Client: Which surface does this antibody Fv cover on YhcF, the GntR-family transcriptional regulator from Bacillota?

Target: MPWNFDNSIPIYLQIMNEIQRKIFSSELHPGDKLPSIRDLAKEANVNPNTMQKALQELEALGLIQTERTSGKFVTEEEAKILQLKESYIEDKLKPFLTEMKKLGLAKADVIDRITRCKEETT

Starting design: VH: EVQLVQSGAEVKKPGSSVKVSCKASGGSFSSSPYSWVRQAPGQGLEWMGGISLLFGTLNYAQKFQGRVTITADESTSTAYMELSSLRSEDTAVYYCARYVRKPEVRIIWGQGTLVTVSS VL: NFMLTQPHSVSESPGKTVTISCTRSSGSAWNPVKYWYQQRPGSAPTTVIYRYDERPSGVPDRFSGSIDSSSNSASLTISGLKTEDEADYYCQSNGDRGLGMVFGGGTKLTVL

The two are predicted to dock like this:
């Protein structure tokens, strides 16, 4: 899918989120090489400096590592990936469950509705 | 050294099920994913599904959805693949494969398990 | 989903060089071919290239891998061919999502 940016959110954060989703969904695996910053910036139609900032932030999180002559790679530290994935999932679940509780639904009611909800094919 | 040792060859009748085991040694069992890949006589490699205990992930190829069950037992360091409703075209060698990080990143294969489906 | 296409067979004389191609049906800068496997008759596959162009310990340096992003392809090159190199060769990339593996159809290498 082409990149689809929301202008109300900083572009580099959306780039980070997309790359995180690729890692957490196993589209990118531990040790996989990322495309060059030039190729990524061209694909996303963004300034190379914006792409560089996003990759630097991912490196600071420990998800991406630079090998001096070879480029940037997804970390081999699978436990780090799992830790960050779990935090990402919790950040989605907690606001959702809080909103459902405000609507008067108990956790069991939410689970039941999820079980009966039809999923759209993607 | 990481090794994958699979259960022995089996002969099965159509309509029955087979469960193939893959015992891992020489590394942490749960630290990397396991895949099941089959190869019919004279044919190529076909991915069936995989499991990652660390990430809690289980995926099946669409072709086998509903017929294949993949499980793992950490206490015995053994992965399993069960294929039900067997047909003659399920005759194949079944491999387990594992991602290994050290000393270098690669895929390690079990020796294969021949499953023959005949009446 | 996508497919990986390999030539069905290639042949070459001992001492020569052969190149086996692997072409992805739709482009992706994110998911190039990562692995090459050698499979001798009656044996399990073994890894001869990982991480696009790296060799495991024990694989001779006459085996090399390369990627060409502009043509959505990868190549396995074997120089100084030996009769022991006669085998089937498979390329492999990750599936688009999850734990999937996508294999090329395989190339039978004959060393005459």

Consultant: It covers the target's loop from Ser26 to Pro35, nearby helices, and strand residues Glu67 and Phe73. Numbering runs sequentially along each chain, not by an antibody scheme. Every structure, gain, loss and tie here is computed rather than measured.

Client: How does light-chain W30M fare against the parent, meaning the best design so far?

Consultant: About equally, by prediction. In CDR-L1, Trp30 nestles among the target's Trp3, Ile19, Lys22, Leu28, Pro35 and Leu40 and hydrogen-bonds to Glu43. Methionine loses Trp3 and Glu43 but keeps the rest, apparently enough for this largely hydrophobic patch.

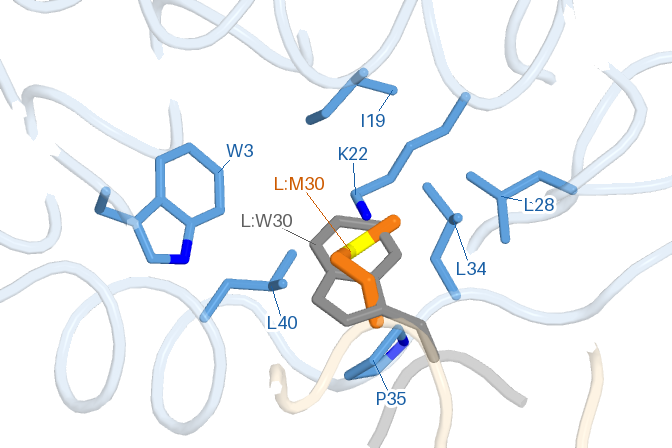
Light-chain W30M, old side chain gray and new orange, with target residues including Lys22, Leu28 and Leu40 in blue. These views use one predicted model apiece and draw its polar contacts as dashes; some don't hold up in repeat predictions, and the text doesn't count them.

Client: If heavy-chain S31G were built, would it beat the parent?

Consultant: Probably not; they are predicted to be even. This CDR-H1 serine only grazes the target's Glu78, as does glycine, so its hydroxyl seems dispensable.

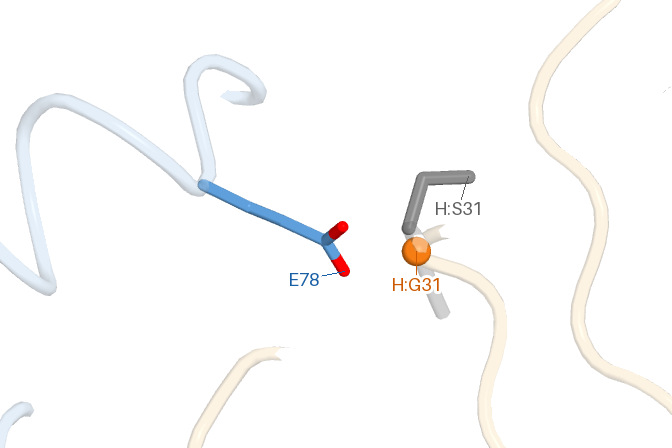
Heavy-chain S31G beside target Glu78.

Client: Does heavy-chain S31D give better affinity than the parent has?

Consultant: No, predicted affinity is about equal. Aspartate puts a like charge near the target's Glu78. Elsewhere, contacts come and go, with light-chain Asn94 losing its hydrogen bond to target Asp32. Any repulsion appears small or offset.

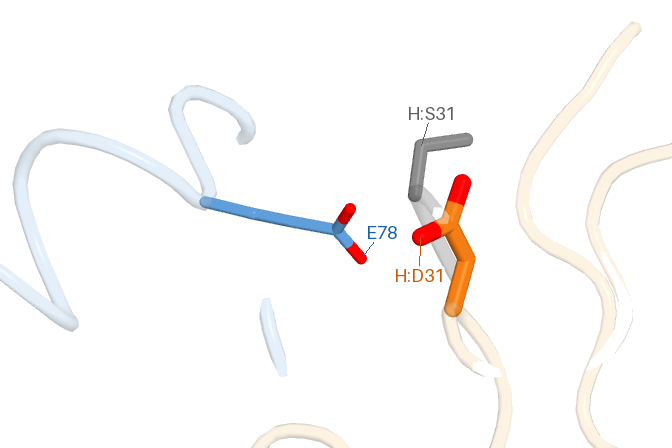
Heavy-chain S31D beside target Glu78.

Client: Could light-chain G98L boost binding?

Consultant: No, it is expected to reduce binding. The backbone of Gly98, in CDR-L3, hydrogen-bonds to the target's Ser25 and His29. The leucine variant cannot be placed reliably, so I can only infer that this close approach needs glycine's small size or flexibility.

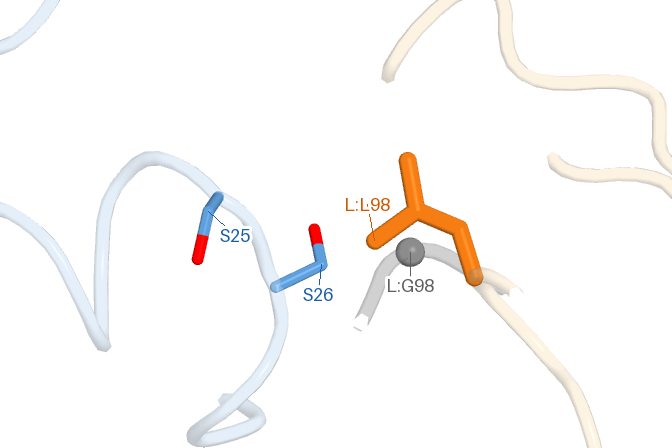
Light-chain G98L with target Ser25 and Ser26.

Client: How does heavy-chain Y99R compare with the parent?

Consultant: They come out about level in the predictions. Arginine keeps this CDR-H3 tyrosine's hydrogen bond to the target's Pro30 backbone, adding packing there and a salt bridge to Glu78. The cost of stripping water from the charges may cancel the gain.

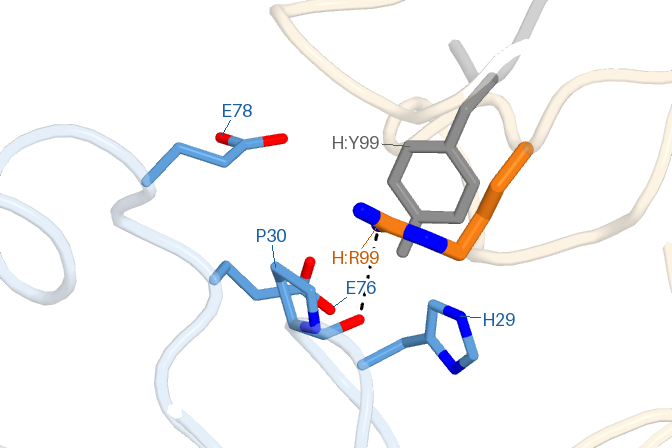
Heavy-chain Y99R with target His29, Pro30, Glu76 and Glu78.

Client: Would heavy-chain R101G, once made, outdo the parent?

Consultant: Probably not; a tie is expected. Glycine gives up this CDR-H3 arginine's salt bridge to target Glu78, while heavy-chain Lys102 settles against target Glu76. The bridge seems expendable.

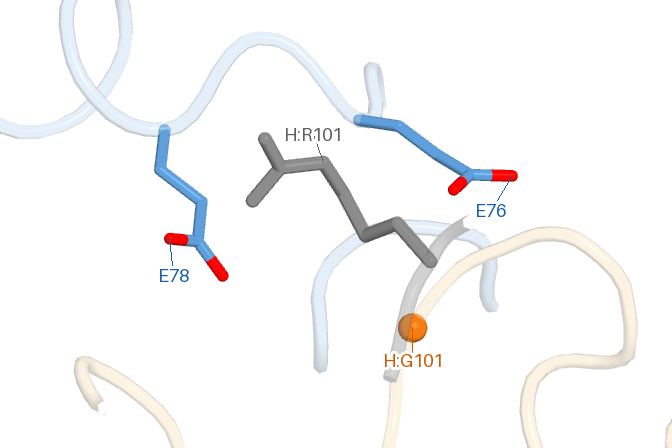
Heavy-chain R101G with target Glu76 and Glu78.

Client: Does light-chain W30Q improve affinity?

Consultant: No, predicted affinity is far poorer. No trustworthy pose emerges, so the new contacts are unknown. Glutamine is about as large as the tolerated methionine, which suggests that its polar amide is what suits tryptophan's hydrophobic patch so poorly.

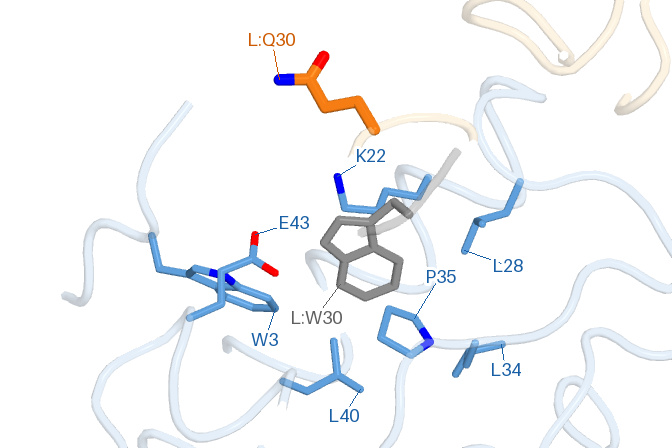
Light-chain W30Q laid onto the parent's pose, with target residues including Trp3, Leu28 and Leu40.

Client: Could light-chain N94Y strengthen binding?

Consultant: No, modelled binding weakens. Asn94, in CDR-L3, lies against the target's His29 and hydrogen-bonds to Asp32. A tyrosine ring may be too bulky there, though the variant's placement is too uncertain to confirm that.

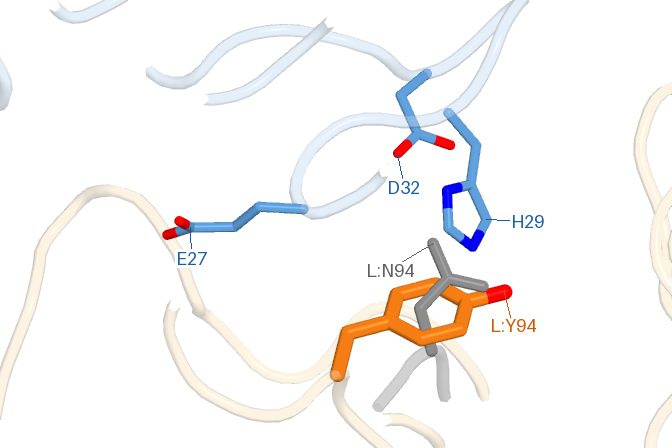
Light-chain N94Y with target Glu27, His29 and Asp32.

Client: How does light-chain W30I fare?

Consultant: About as well as the parent, as computed. Isoleucine retains the target's Ile19, Lys22, Leu28 and Leu40, and light-chain Pro32 takes over touching target Pro35. Across the three replacements, hydrophobic character seems to matter more than the ring.

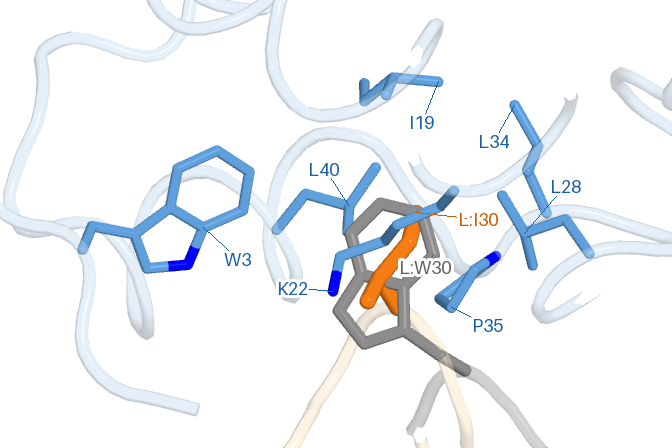
Light-chain W30I with target residues including Ile19, Leu28, Pro35 and Leu40.

Client: Assuming heavy-chain T57I were built, would it beat the parent?

Consultant: Most likely, yes, by a large predicted margin. Threonine at this CDR-H2 position has no lasting contact, whereas isoleucine rests against the target's Ser25 and Ser26. Light-chain Leu99 also gains a backbone-to-backbone hydrogen bond with target Ser26, and heavy-chain Tyr99 meets target His29. The larger nonpolar side chain plausibly fills a gap and helps seat both chains. This variant becomes the parent.

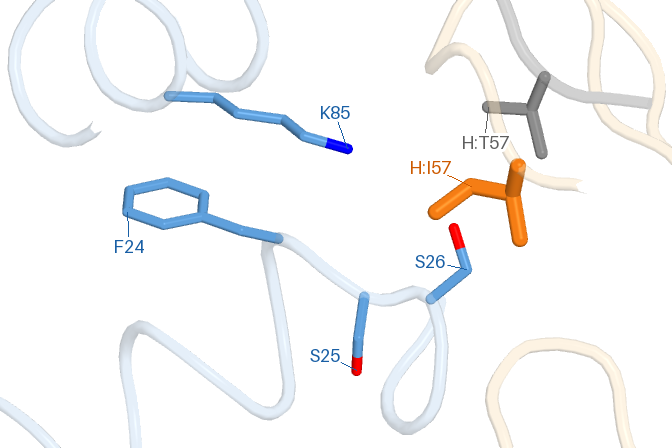
Heavy-chain T57I with target Phe24, Ser25, Ser26 and Lys85.

Client: Does heavy-chain L54F raise affinity over this parent?

Consultant: No, computed affinity is about the same. Either side chain, in CDR-H2, leans on the target's Glu78 and Leu82, so the ring finds no additional partner.

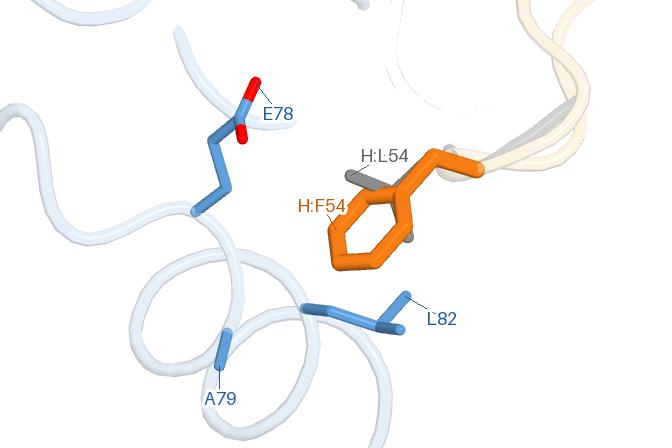
Heavy-chain L54F with target Glu78, Ala79 and Leu82.

Client: Could light-chain Y52D boost binding?

Consultant: No, binding is expected to stay level. This CDR-L2 tyrosine lies along target Lys33 and hydrogen-bonds to its backbone; aspartate hardly reaches it. A new salt bridge from light-chain Arg51 to target Glu76 may compensate.

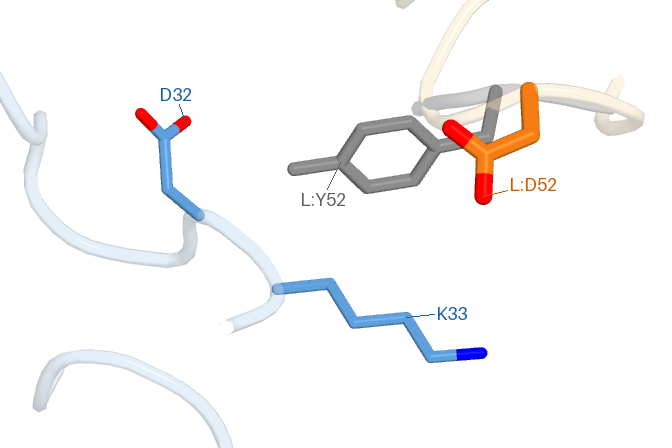
Light-chain Y52D with target Asp32 and Lys33.

Client: How does light-chain R51F fare against the parent?

Consultant: Worse, by prediction. In CDR-L2, phenylalanine keeps arginine's contact with the target's Phe73 and adds Gly31 and Asp32, but forfeits the salt bridge to Glu67. Heavy-chain Arg101 also loses a bridge to target Glu76, and light-chain Lys34 its packing against target Asp32. The Glu67 bridge also disappears in the tolerated W30M, S31D and W30I variants, so the cause may be the combined losses, or a nonpolar ring among acidic residues.

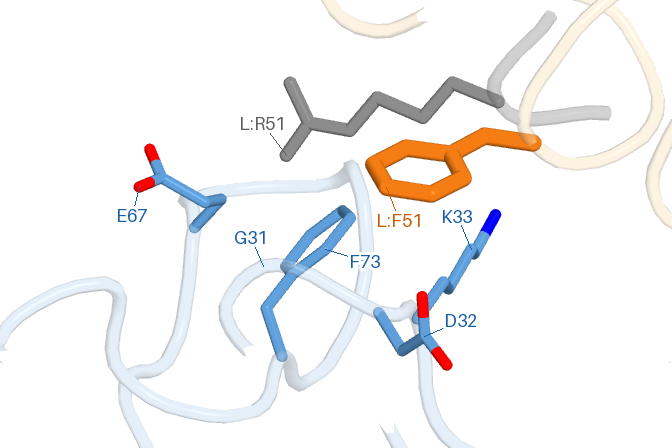
Light-chain R51F with target residues including Asp32, Glu67 and Phe73.

Client: Would a light-chain L99H variant outperform the parent?

Consultant: Probably not; it is predicted to fall far short. Leu99, in CDR-L3, sits against target Ser26, and their backbones share a hydrogen bond. Histidine holds neither contact, suggesting that leucine's side chain positions the backbone for that bond.

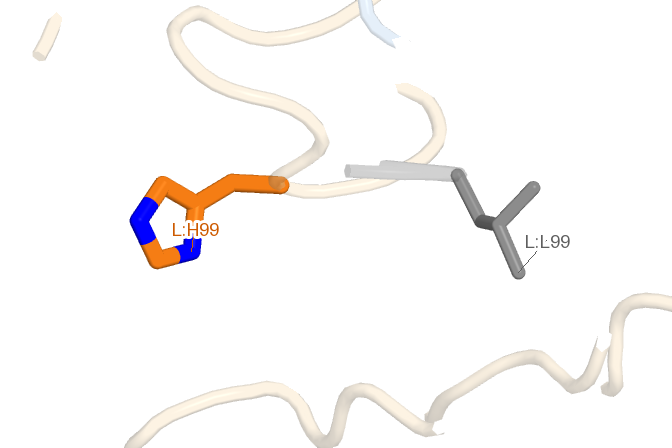
Light-chain L99H, with the parent laid onto the variant's pose.

Client: Does light-chain D96H give better affinity?

Consultant: No, modelled affinity is about equal. This CDR-L3 aspartate sits near the similarly charged target Glu27, which histidine merely brushes. Removing the charge brings no evident benefit, perhaps because water already screens it.

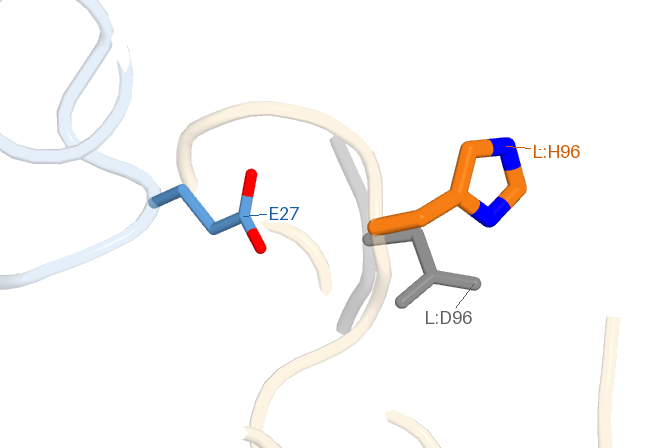
Light-chain D96H beside target Glu27.

Client: Could light-chain G27R enhance binding?

Consultant: Yes, it is predicted to, and it is carried forward. This CDR-L1 glycine just skims target Glu43, and arginine makes no persistent contact. Light-chain Asn31 gains a hydrogen bond to target Glu27, while light-chain Ser69 loses one to target Asp39. The contacts do not clearly explain the gain; a shifted loop or attraction to the acidic surroundings might contribute.

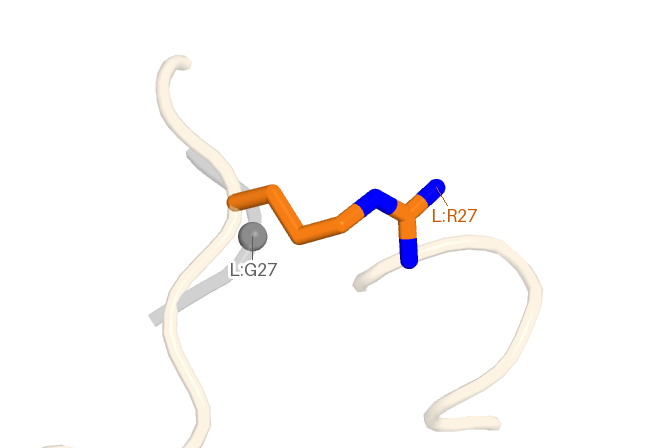
Light-chain G27R, with no target residue near enough to draw.

Client: Which design is best overall?

Consultant: The one with heavy-chain T57I and light-chain G27R. It is predicted to bind far better than the start, with a confidently modelled interface.

Its sequence: VH: EVQLVQSGAEVKKPGSSVKVSCKASGGSFSSSPYSWVRQAPGQGLEWMGGISLLFGILNYAQKFQGRVTITADESTSTAYMELSSLRSEDTAVYYCARYVRKPEVRIIWGQGTLVTVSS VL: NFMLTQPHSVSESPGKTVTISCTRSSRSAWNPVKYWYQQRPGSAPTTVIYRYDERPSGVPDRFSGSIDSSSNSASLTISGLKTEDEADYYCQSNGDRGLGMVFGGGTKLTVL

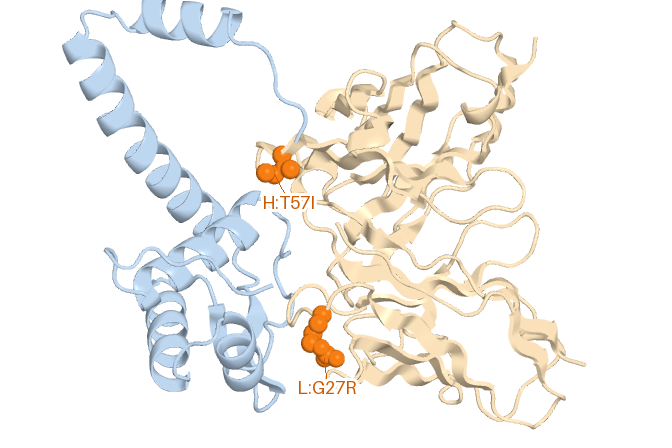
The whole complex, target pale blue and binder pale orange, with heavy-chain T57I and light-chain G27R as orange spheres.

Client: What does this target want from a binder?

Consultant: The predictions favor a close fit around the target's Ser25 and Ser26, from heavy-chain Ile57 and light-chain Leu99, and a hydrophobic side chain at light-chain position 30, whether tryptophan, methionine or isoleucine. Elsewhere on the light chain, they prefer arginine at 27 and 51, compact asparagine at 94 and glycine at 98. Heavy-chain Phe55 against target Ile81 and Leu82, and light-chain Lys34 paired with target Asp32, also form part of the interface, though no trial tests them.

On the light chain, they disfavor polar replacements such as glutamine at 30 or histidine at 99, added bulk at 94 or 98, and phenylalanine at 51. Adjusting charge or size around the target's Glu78 makes little predicted difference, so an extra salt bridge alone is weak grounds for a substitution.